The binder covers a patch of a VOC family protein from Actinomycetes made up of β-strands, neighbouring loops and a short helix near the end of the chain. Exposed aromatic and aliphatic side chains lie there among charged ones. The starting design is a helical minibinder of 86 residues. Every structure and binding effect described here is a computer prediction, not a measurement.

Target sequence: MLRLGIPVIGVTDIPRAVAFWSAALNLVESQEAKSETWRTLNHADGSGRALGLQRSTSPSEPRPRLHLDLFTDTAEEQRAEVRRLTDLGAGVIDWELYPADPDFVVLADPDGNIFCVVDLSRASSGDN

Starting binder: SDEEEVTRRFVELLRSAAERNAGPAEFARANDELRQEYRARARAQGNPRLARRIFEIQRMIKFMLLLTSAPNFADGLRATARDLAQ

The two are predicted to dock like this:
Amino acid sequence: MLRLGIPVIGVTDIPRAVAFWSAALNLVESQEAKSETWRTLNHADGSGRALGLQRSTSPSEPRPRLHLDLFTDTAEEQRAEVRRLTDLGAGVIDWELYPADPDFVVLADPDGNIFCVVDLSRASSGDN
Amino acid sequence: SDEEEVTRRFVELLRSAAERNAGPAEFARANDELRQEYRARARAQGNPRLARRIFEIQRMIKFMLLLTSAPNFADGLRATARDLAQ
Repeated sequence: MLRLGIPVIGVTDIPRAVAFWSAALNLVESQEAKSETWRTLNHADGSGRALGLQRSTSPSEPRPRLHLDLFTDTAEEQRAEVRRLTDLGAGVIDWELYPADPDFVVLADPDGNIFCVVDLSRASSGDN
Repeated sequence: SDEEEVTRRFVELLRSAAERNAGPAEFARANDELRQEYRARARAQGNPRLARRIFEIQRMIKFMLLLTSAPNFADGLRATARDLAQ
């Protein structure tokens, strides 16, 4: 039966990307099918593969249509996680198009891949 | 309904911005003003359906602003308006 596997992210430095994403999402590096240009990160609970990292030297797509939103459940958790991710090597993007009091923070991983950290409590509370 | 009204207002905003060839910063300011109007209404009413609709609309606009480059911005505005109008 066809099923969704994992997202694959292009990165320029595999060891750095493994260190970042495994710590960021509590994943563990798989020892299967690893190479100098490829890694799989698995869920720590043993439930399977979560993320693929592919060495890439090509430039970023000018108009990517795939994006990662990472969820937190409260504003306090969102602030704590953004700080933790910055300590791990993410950059906070001073995005000029933010609305006032946004429910999301735009970050870049160490390879410049953009993603967001979202406070999901804002969706149900009317504070969006 | 408030949900239909807020949808109509944002569709009109997106289409007007596309017709004027508004840039991303100009649109983002106008979007935030309209967003704040409806956030205030949803909060005052305790209206979770309106709040959820605002969230849905703003998620689509966020993706358009984050992922659409300047040369294609008017197309992004039009595409987002079409998606919201459905």

The first design puts lysine in place of Arg39, in the binder's second helix. Its predicted grip is no tighter or looser than before, so the starting sequence remains the working design. Arginine forms a salt bridge with target Asp101 and hydrogen bonds to the backbone of Asp127 and Asn128. Lysine loses these and still sits near the like charge of target Arg122, which suggests that those particular bonds are dispensable.

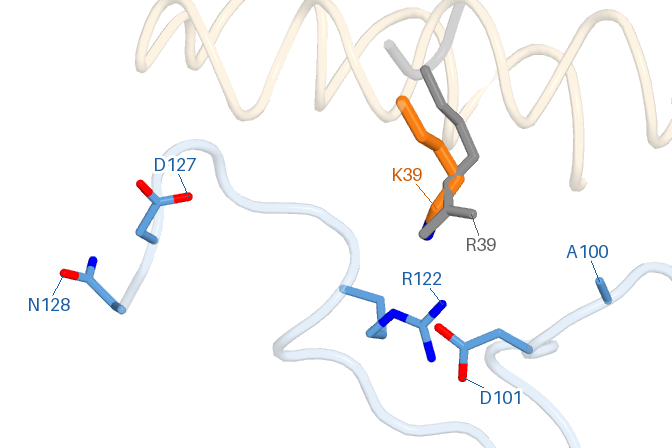
Lysine (new, orange) in place of Arg39 (old, gray), with target Asp101, Arg122, Asp127 and Asn128 (blue). In every panel, a dashed line is a polar contact in that particular model; the text follows the consensus of the predictions, so the two can differ.

With methionine in place of Pro24 and asparagine in place of Arg43, the complex is predicted to hold together far less tightly. Proline rests on target Leu97, and arginine pairs with target Asp127. The variant has no reliable docked position, and either replacement could be responsible.

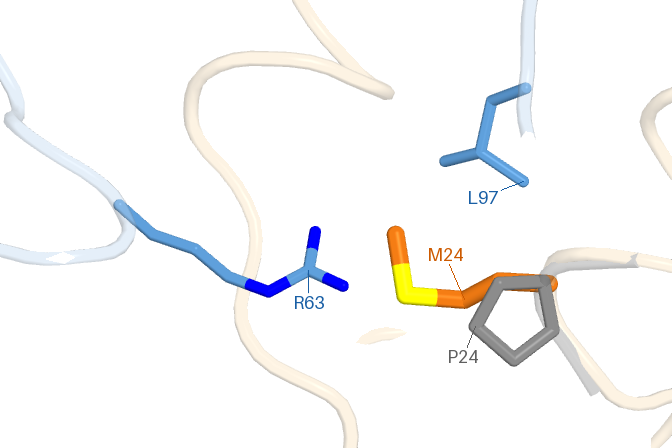
Methionine in place of Pro24, with target Arg63 and Leu97.

For glutamate in place of Ala25, the computed verdict is poorer binding. Alanine only grazes target Leu97, and the variant cannot be placed with confidence. Repulsion from nearby target Glu96 is a plausible cause.

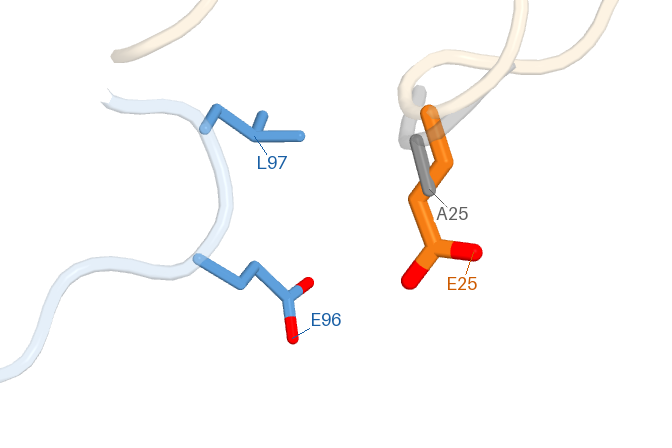
Glutamate in place of Ala25, with target Glu96 and Leu97.

A design with tyrosine in place of Arg39 is expected to bind less avidly than the working design. Its placement is uncertain. Since lysine is tolerated, the position may need a positive charge or a flexible chain, and tyrosine offers neither.

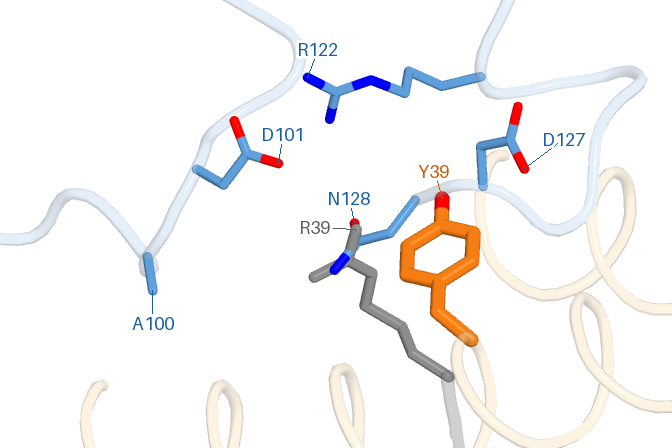
Tyrosine in place of Arg39, with target Asp101 and Arg122.

Isoleucine in place of Leu65, together with tyrosine in place of Asn72, decreases predicted binding. Leu65, in the third helix, lies against target Trp95 and Leu97, while the loop residue Asn72 makes no lasting contact. Isoleucine's branch near the backbone may fit poorly, but no dependable model emerges and the two effects cannot be separated.

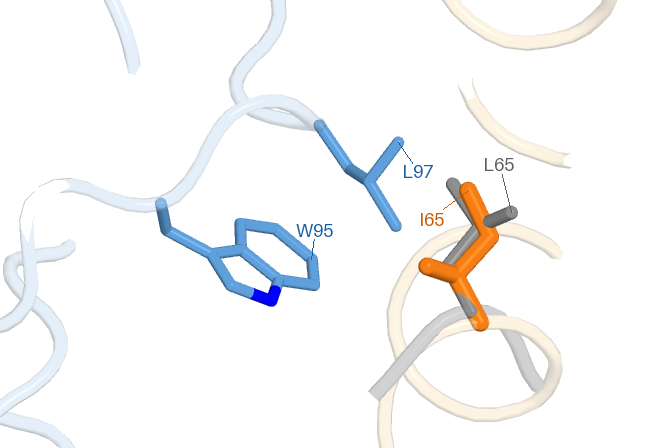
Isoleucine in place of Leu65, with target Trp95 and Leu97.

Methionine in place of Leu67 tightens the modelled grip, and this becomes the working design. Leucine touches target Pro64, whereas methionine lies along target Arg65, Leu66 and His67. Its longer, unbranched chain probably follows this stretch more closely. Nearby, binder Phe63 gains contact with target Asp69, and binder Leu66 loses target His67.

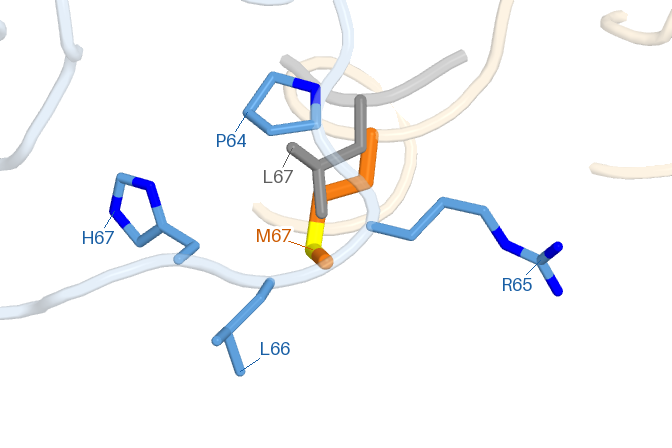
Methionine in place of Leu67, with target Pro64, Arg65, Leu66 and His67.

With serine in place of Arg39 and aspartate in place of Arg52, the complex is computed to be far weaker. Arg39 pairs with target Asp101, and Arg52 just brushes target Ala123. No convincing arrangement is found. Losing two positive charges and adding a negative one may suit this acidic surface badly, though neither replacement is isolated.

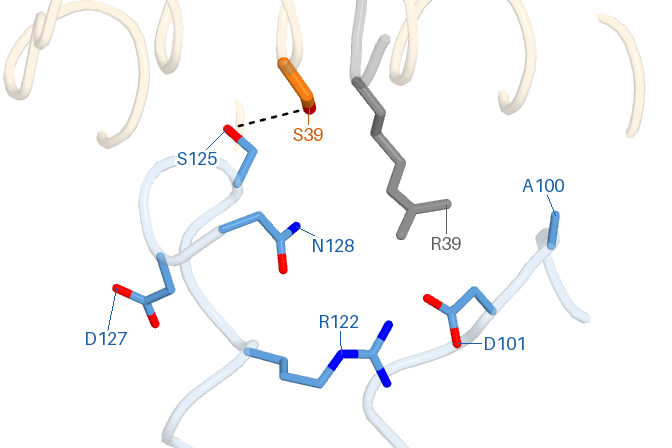
Serine in place of Arg39, with target Asp101, Arg122 and Asp127.

For alanine in place of Pro24, the prediction is essentially unchanged binding, and proline stays. Both residues rest on target Leu97, so a small nonpolar side chain appears sufficient.

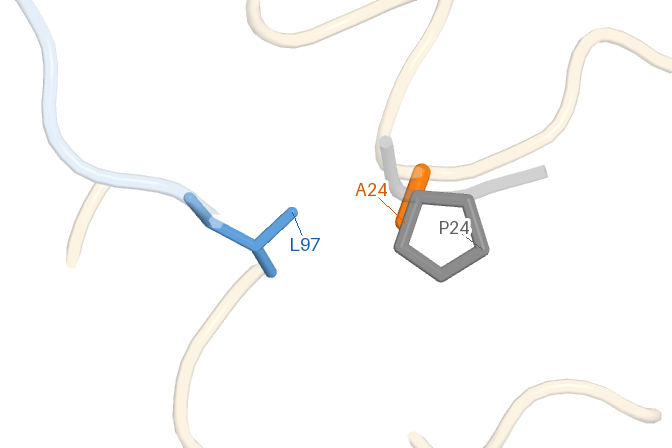
Alanine in place of Pro24, with target Leu97.

A design with tyrosine in place of Arg43 and leucine in place of Ala51 is expected to bind far less avidly. In the working design, Arg43 skims target Gly126 and Asp127, and the backbone of Ala51 hydrogen-bonds to target Asn128. Either replacement might crowd the target's tail, but the variant's position is too uncertain to tell.

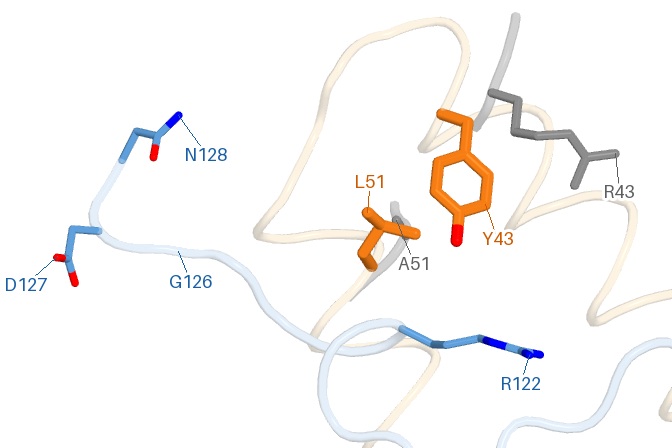
Leucine in place of Ala51 and tyrosine in place of Arg43, with target Gly126, Asp127 and Asn128.

Arginine in place of Lys62 increases predicted binding and is carried forward. It keeps the salt bridge with target Asp69 and the packing on Phe104, while giving up Cys116. Binder Phe55 also gains contact with target Asp103, Val118 and Arg122. The broad guanidinium group may suit an acid beside an aromatic ring, and may seat the third helix better.

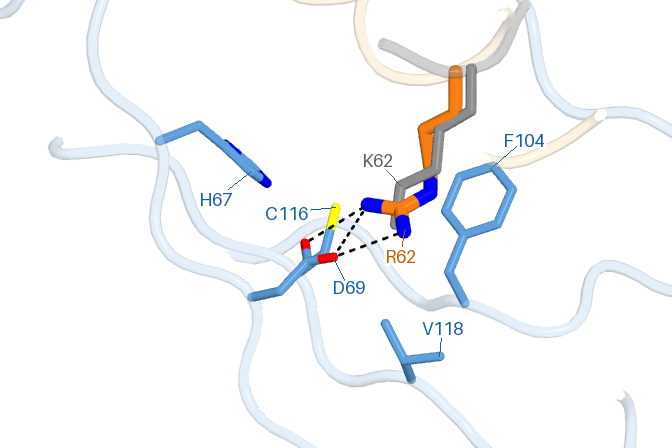
Arginine in place of Lys62, with target Asp69, Phe104 and Cys116.

Lysine in place of Ala25, with isoleucine in place of Phe63, gives a tighter predicted grip, and both enter the working design. Lysine forms a salt bridge with target Glu96. Isoleucine keeps phenylalanine's contact with target His67 but not with Asp69. The charge pairing fits the earlier glutamate result, although the credit cannot be divided between the replacements.

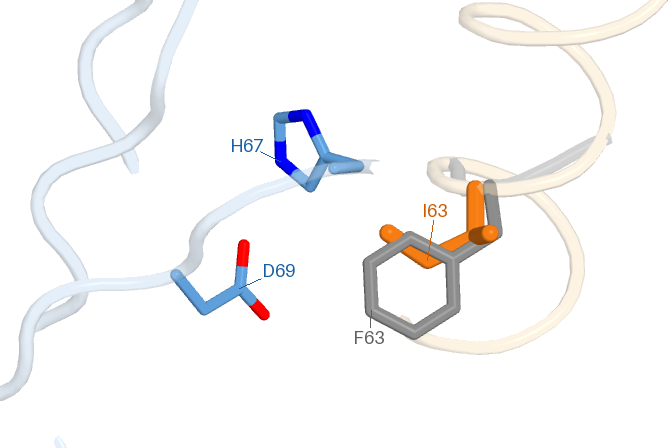
Isoleucine in place of Phe63, with target His67 and Asp69.

With valine in place of Leu65 and aspartate in place of Ser69, the modelled complex holds less tightly. Valine still meets target Trp95 but no longer reaches Leu97. Aspartate, like serine, hardly touches target Arg63. The lost nonpolar contact is the likelier cause, though it is not tested alone.

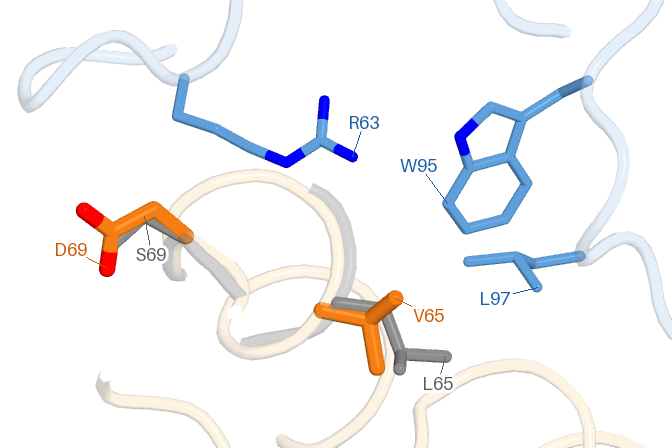
Valine in place of Leu65 and aspartate in place of Ser69, with target Arg63, Trp95 and Leu97.

For leucine in place of Asp32 and asparagine in place of Phe55, the computed result is much poorer binding. Asp32 lies against target Pro99 and hydrogen-bonds to the backbone of Ala100, while Phe55 spreads across target Asp103, Val118, Arg122, Ala123 and Asn128. The variant has no trustworthy placement. Losing either the hydrogen bond or the ring could account for this.

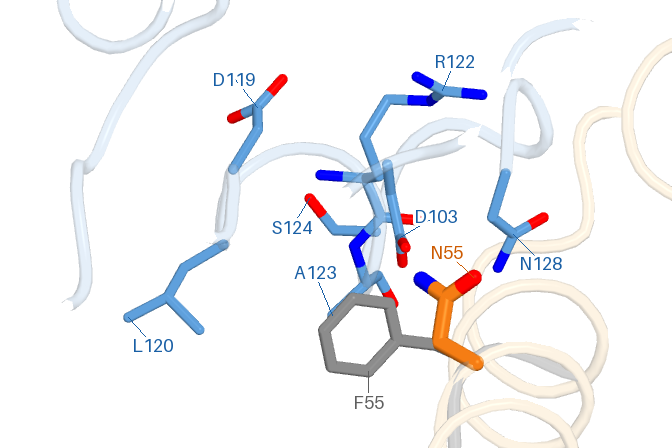
Asparagine in place of Phe55, laid onto the earlier design's pose, with target Asp103, Leu120, Arg122 and Ala123.

A design with phenylalanine in place of Leu66 and aspartate in place of Met67 is expected to bind much less avidly. Binder Leu66 sits against target Trp95 and Val106, and Met67 against target Arg65 and Leu66. The variant does not dock convincingly. The ring may be too bulky, or the charge costly to bury.

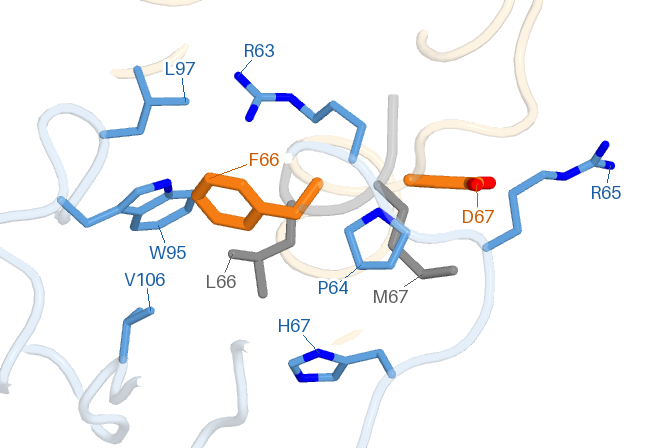
Phenylalanine in place of Leu66 and aspartate in place of Met67, laid onto the earlier design's pose, with target Arg65, His67, Trp95 and Val106.

Leucine in place of Phe55 decreases predicted binding. Of the ring's broad footprint, only target Ala123 remains. Binder Ala51 gains contact with target Gly126, but Arg52 loses its backbone hydrogen bond to target Ala123, and Ile63 leaves target His67. Being nonpolar is apparently not enough here: size and flatness seem to matter too.

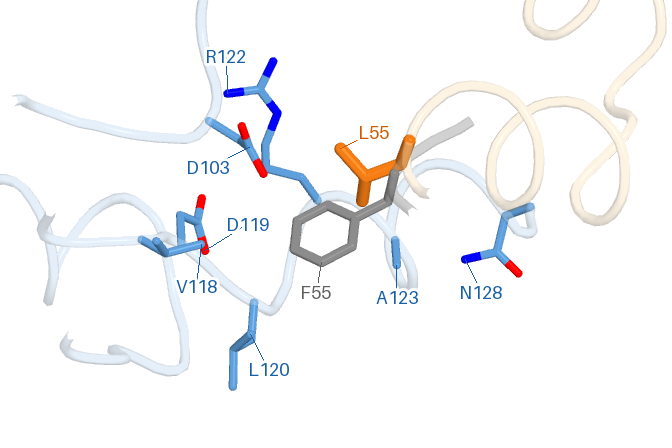
Leucine in place of Phe55, with target Asp103, Val118, Arg122 and Ala123.

Proline in place of Glu3, with leucine in place of Phe73, tightens the computed grip, and both are kept. These positions, in the first and fourth helices, make no steady contact with the target before or after, so the contacts do not explain the gain.

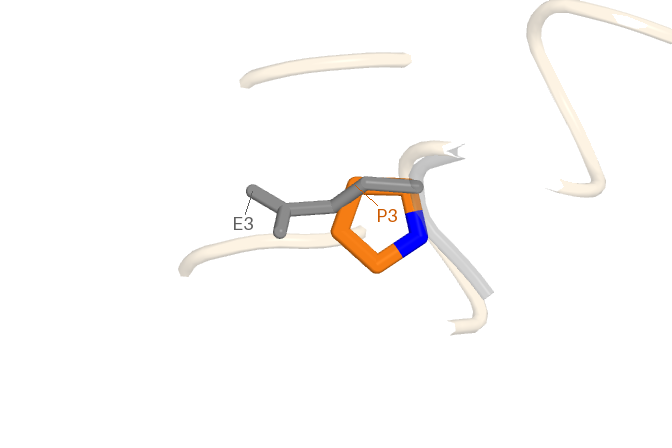
Proline in place of Glu3, with no target residue close enough to show.

With glycine in place of Arg62, the complex is predicted to be far weaker. The position loses its salt bridge with target Asp69 and its packing on Phe104, and only grazes Trp95. Binder Arg59 takes over Asp69 and touches Val118, while Ile63 loses target His67. A substitute salt bridge seems not to make up for the missing packing, and glycine may also loosen the helix.

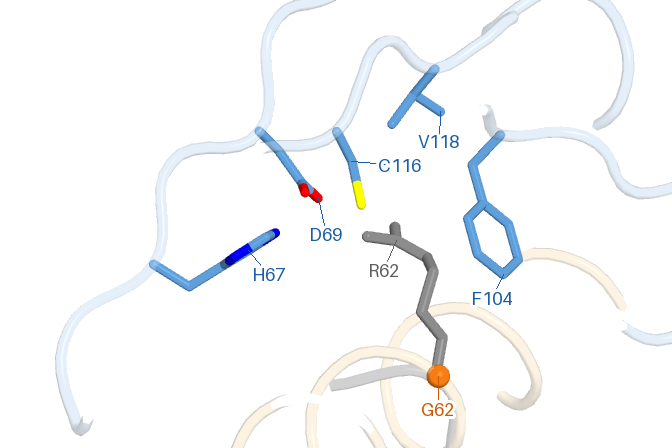
Glycine in place of Arg62, with target His67, Asp69 and Phe104.

For phenylalanine in place of Gly46, the prediction is much poorer binding. Neither residue makes lasting contact with the target, though binder Ala51 loses target Ser124. The loop before the third helix may need backbone angles that glycine adopts most easily.

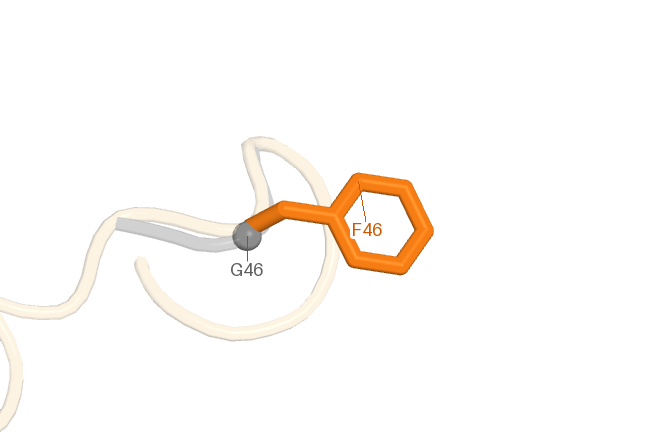
Phenylalanine in place of Gly46, the old binder laid onto the new pose, with no target residue close enough to show.

The best design overall carries Pro3, Lys25, Arg62, Ile63, Met67 and Leu73. It is predicted to bind far better than the start, with a confidently modelled interface.

Final binder: SDPEEVTRRFVELLRSAAERNAGPKEFARANDELRQEYRARARAQGNPRLARRIFEIQRMIRIMLLMTSAPNLADGLRATARDLAQ

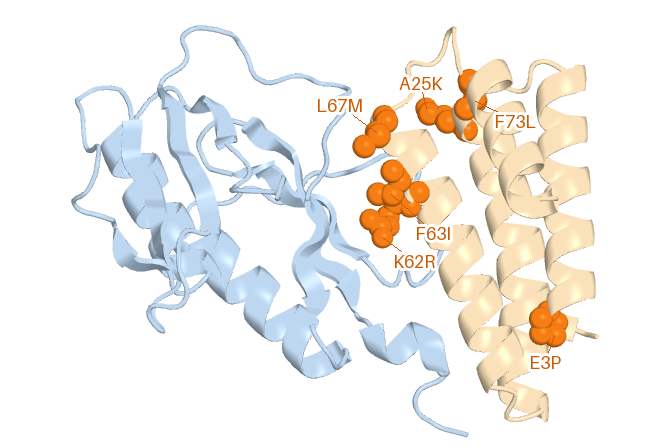
The final complex, with the target pale blue, the binder pale orange and side chains that differ from the start as orange spheres.

Against this target, the predictions favor an interface carried by the binder's second and third helices. The clearest preferences are in the third: arginine at 62 against target Asp69 and Phe104, a broad aromatic ring at 55 over target Val118 and Ala123, and flexible methionine at 67 along target Arg65 to His67. Leucines at 65 and 66 cover target Trp95, although their replacements are only tested alongside others.

In the second helix, the predictions favor a small nonpolar residue at 24 on target Leu97, arginine or lysine at 39, and probably lysine at 25 opposite target Glu96. Binder Asp32, Arg35 and Gln36 supply hydrogen bonds to the target's backbone around Ala100. The models argue against an acid at 25, tyrosine at 39, smaller side chains at 55 or 62, and a bulky residue in place of the loop glycine at 46.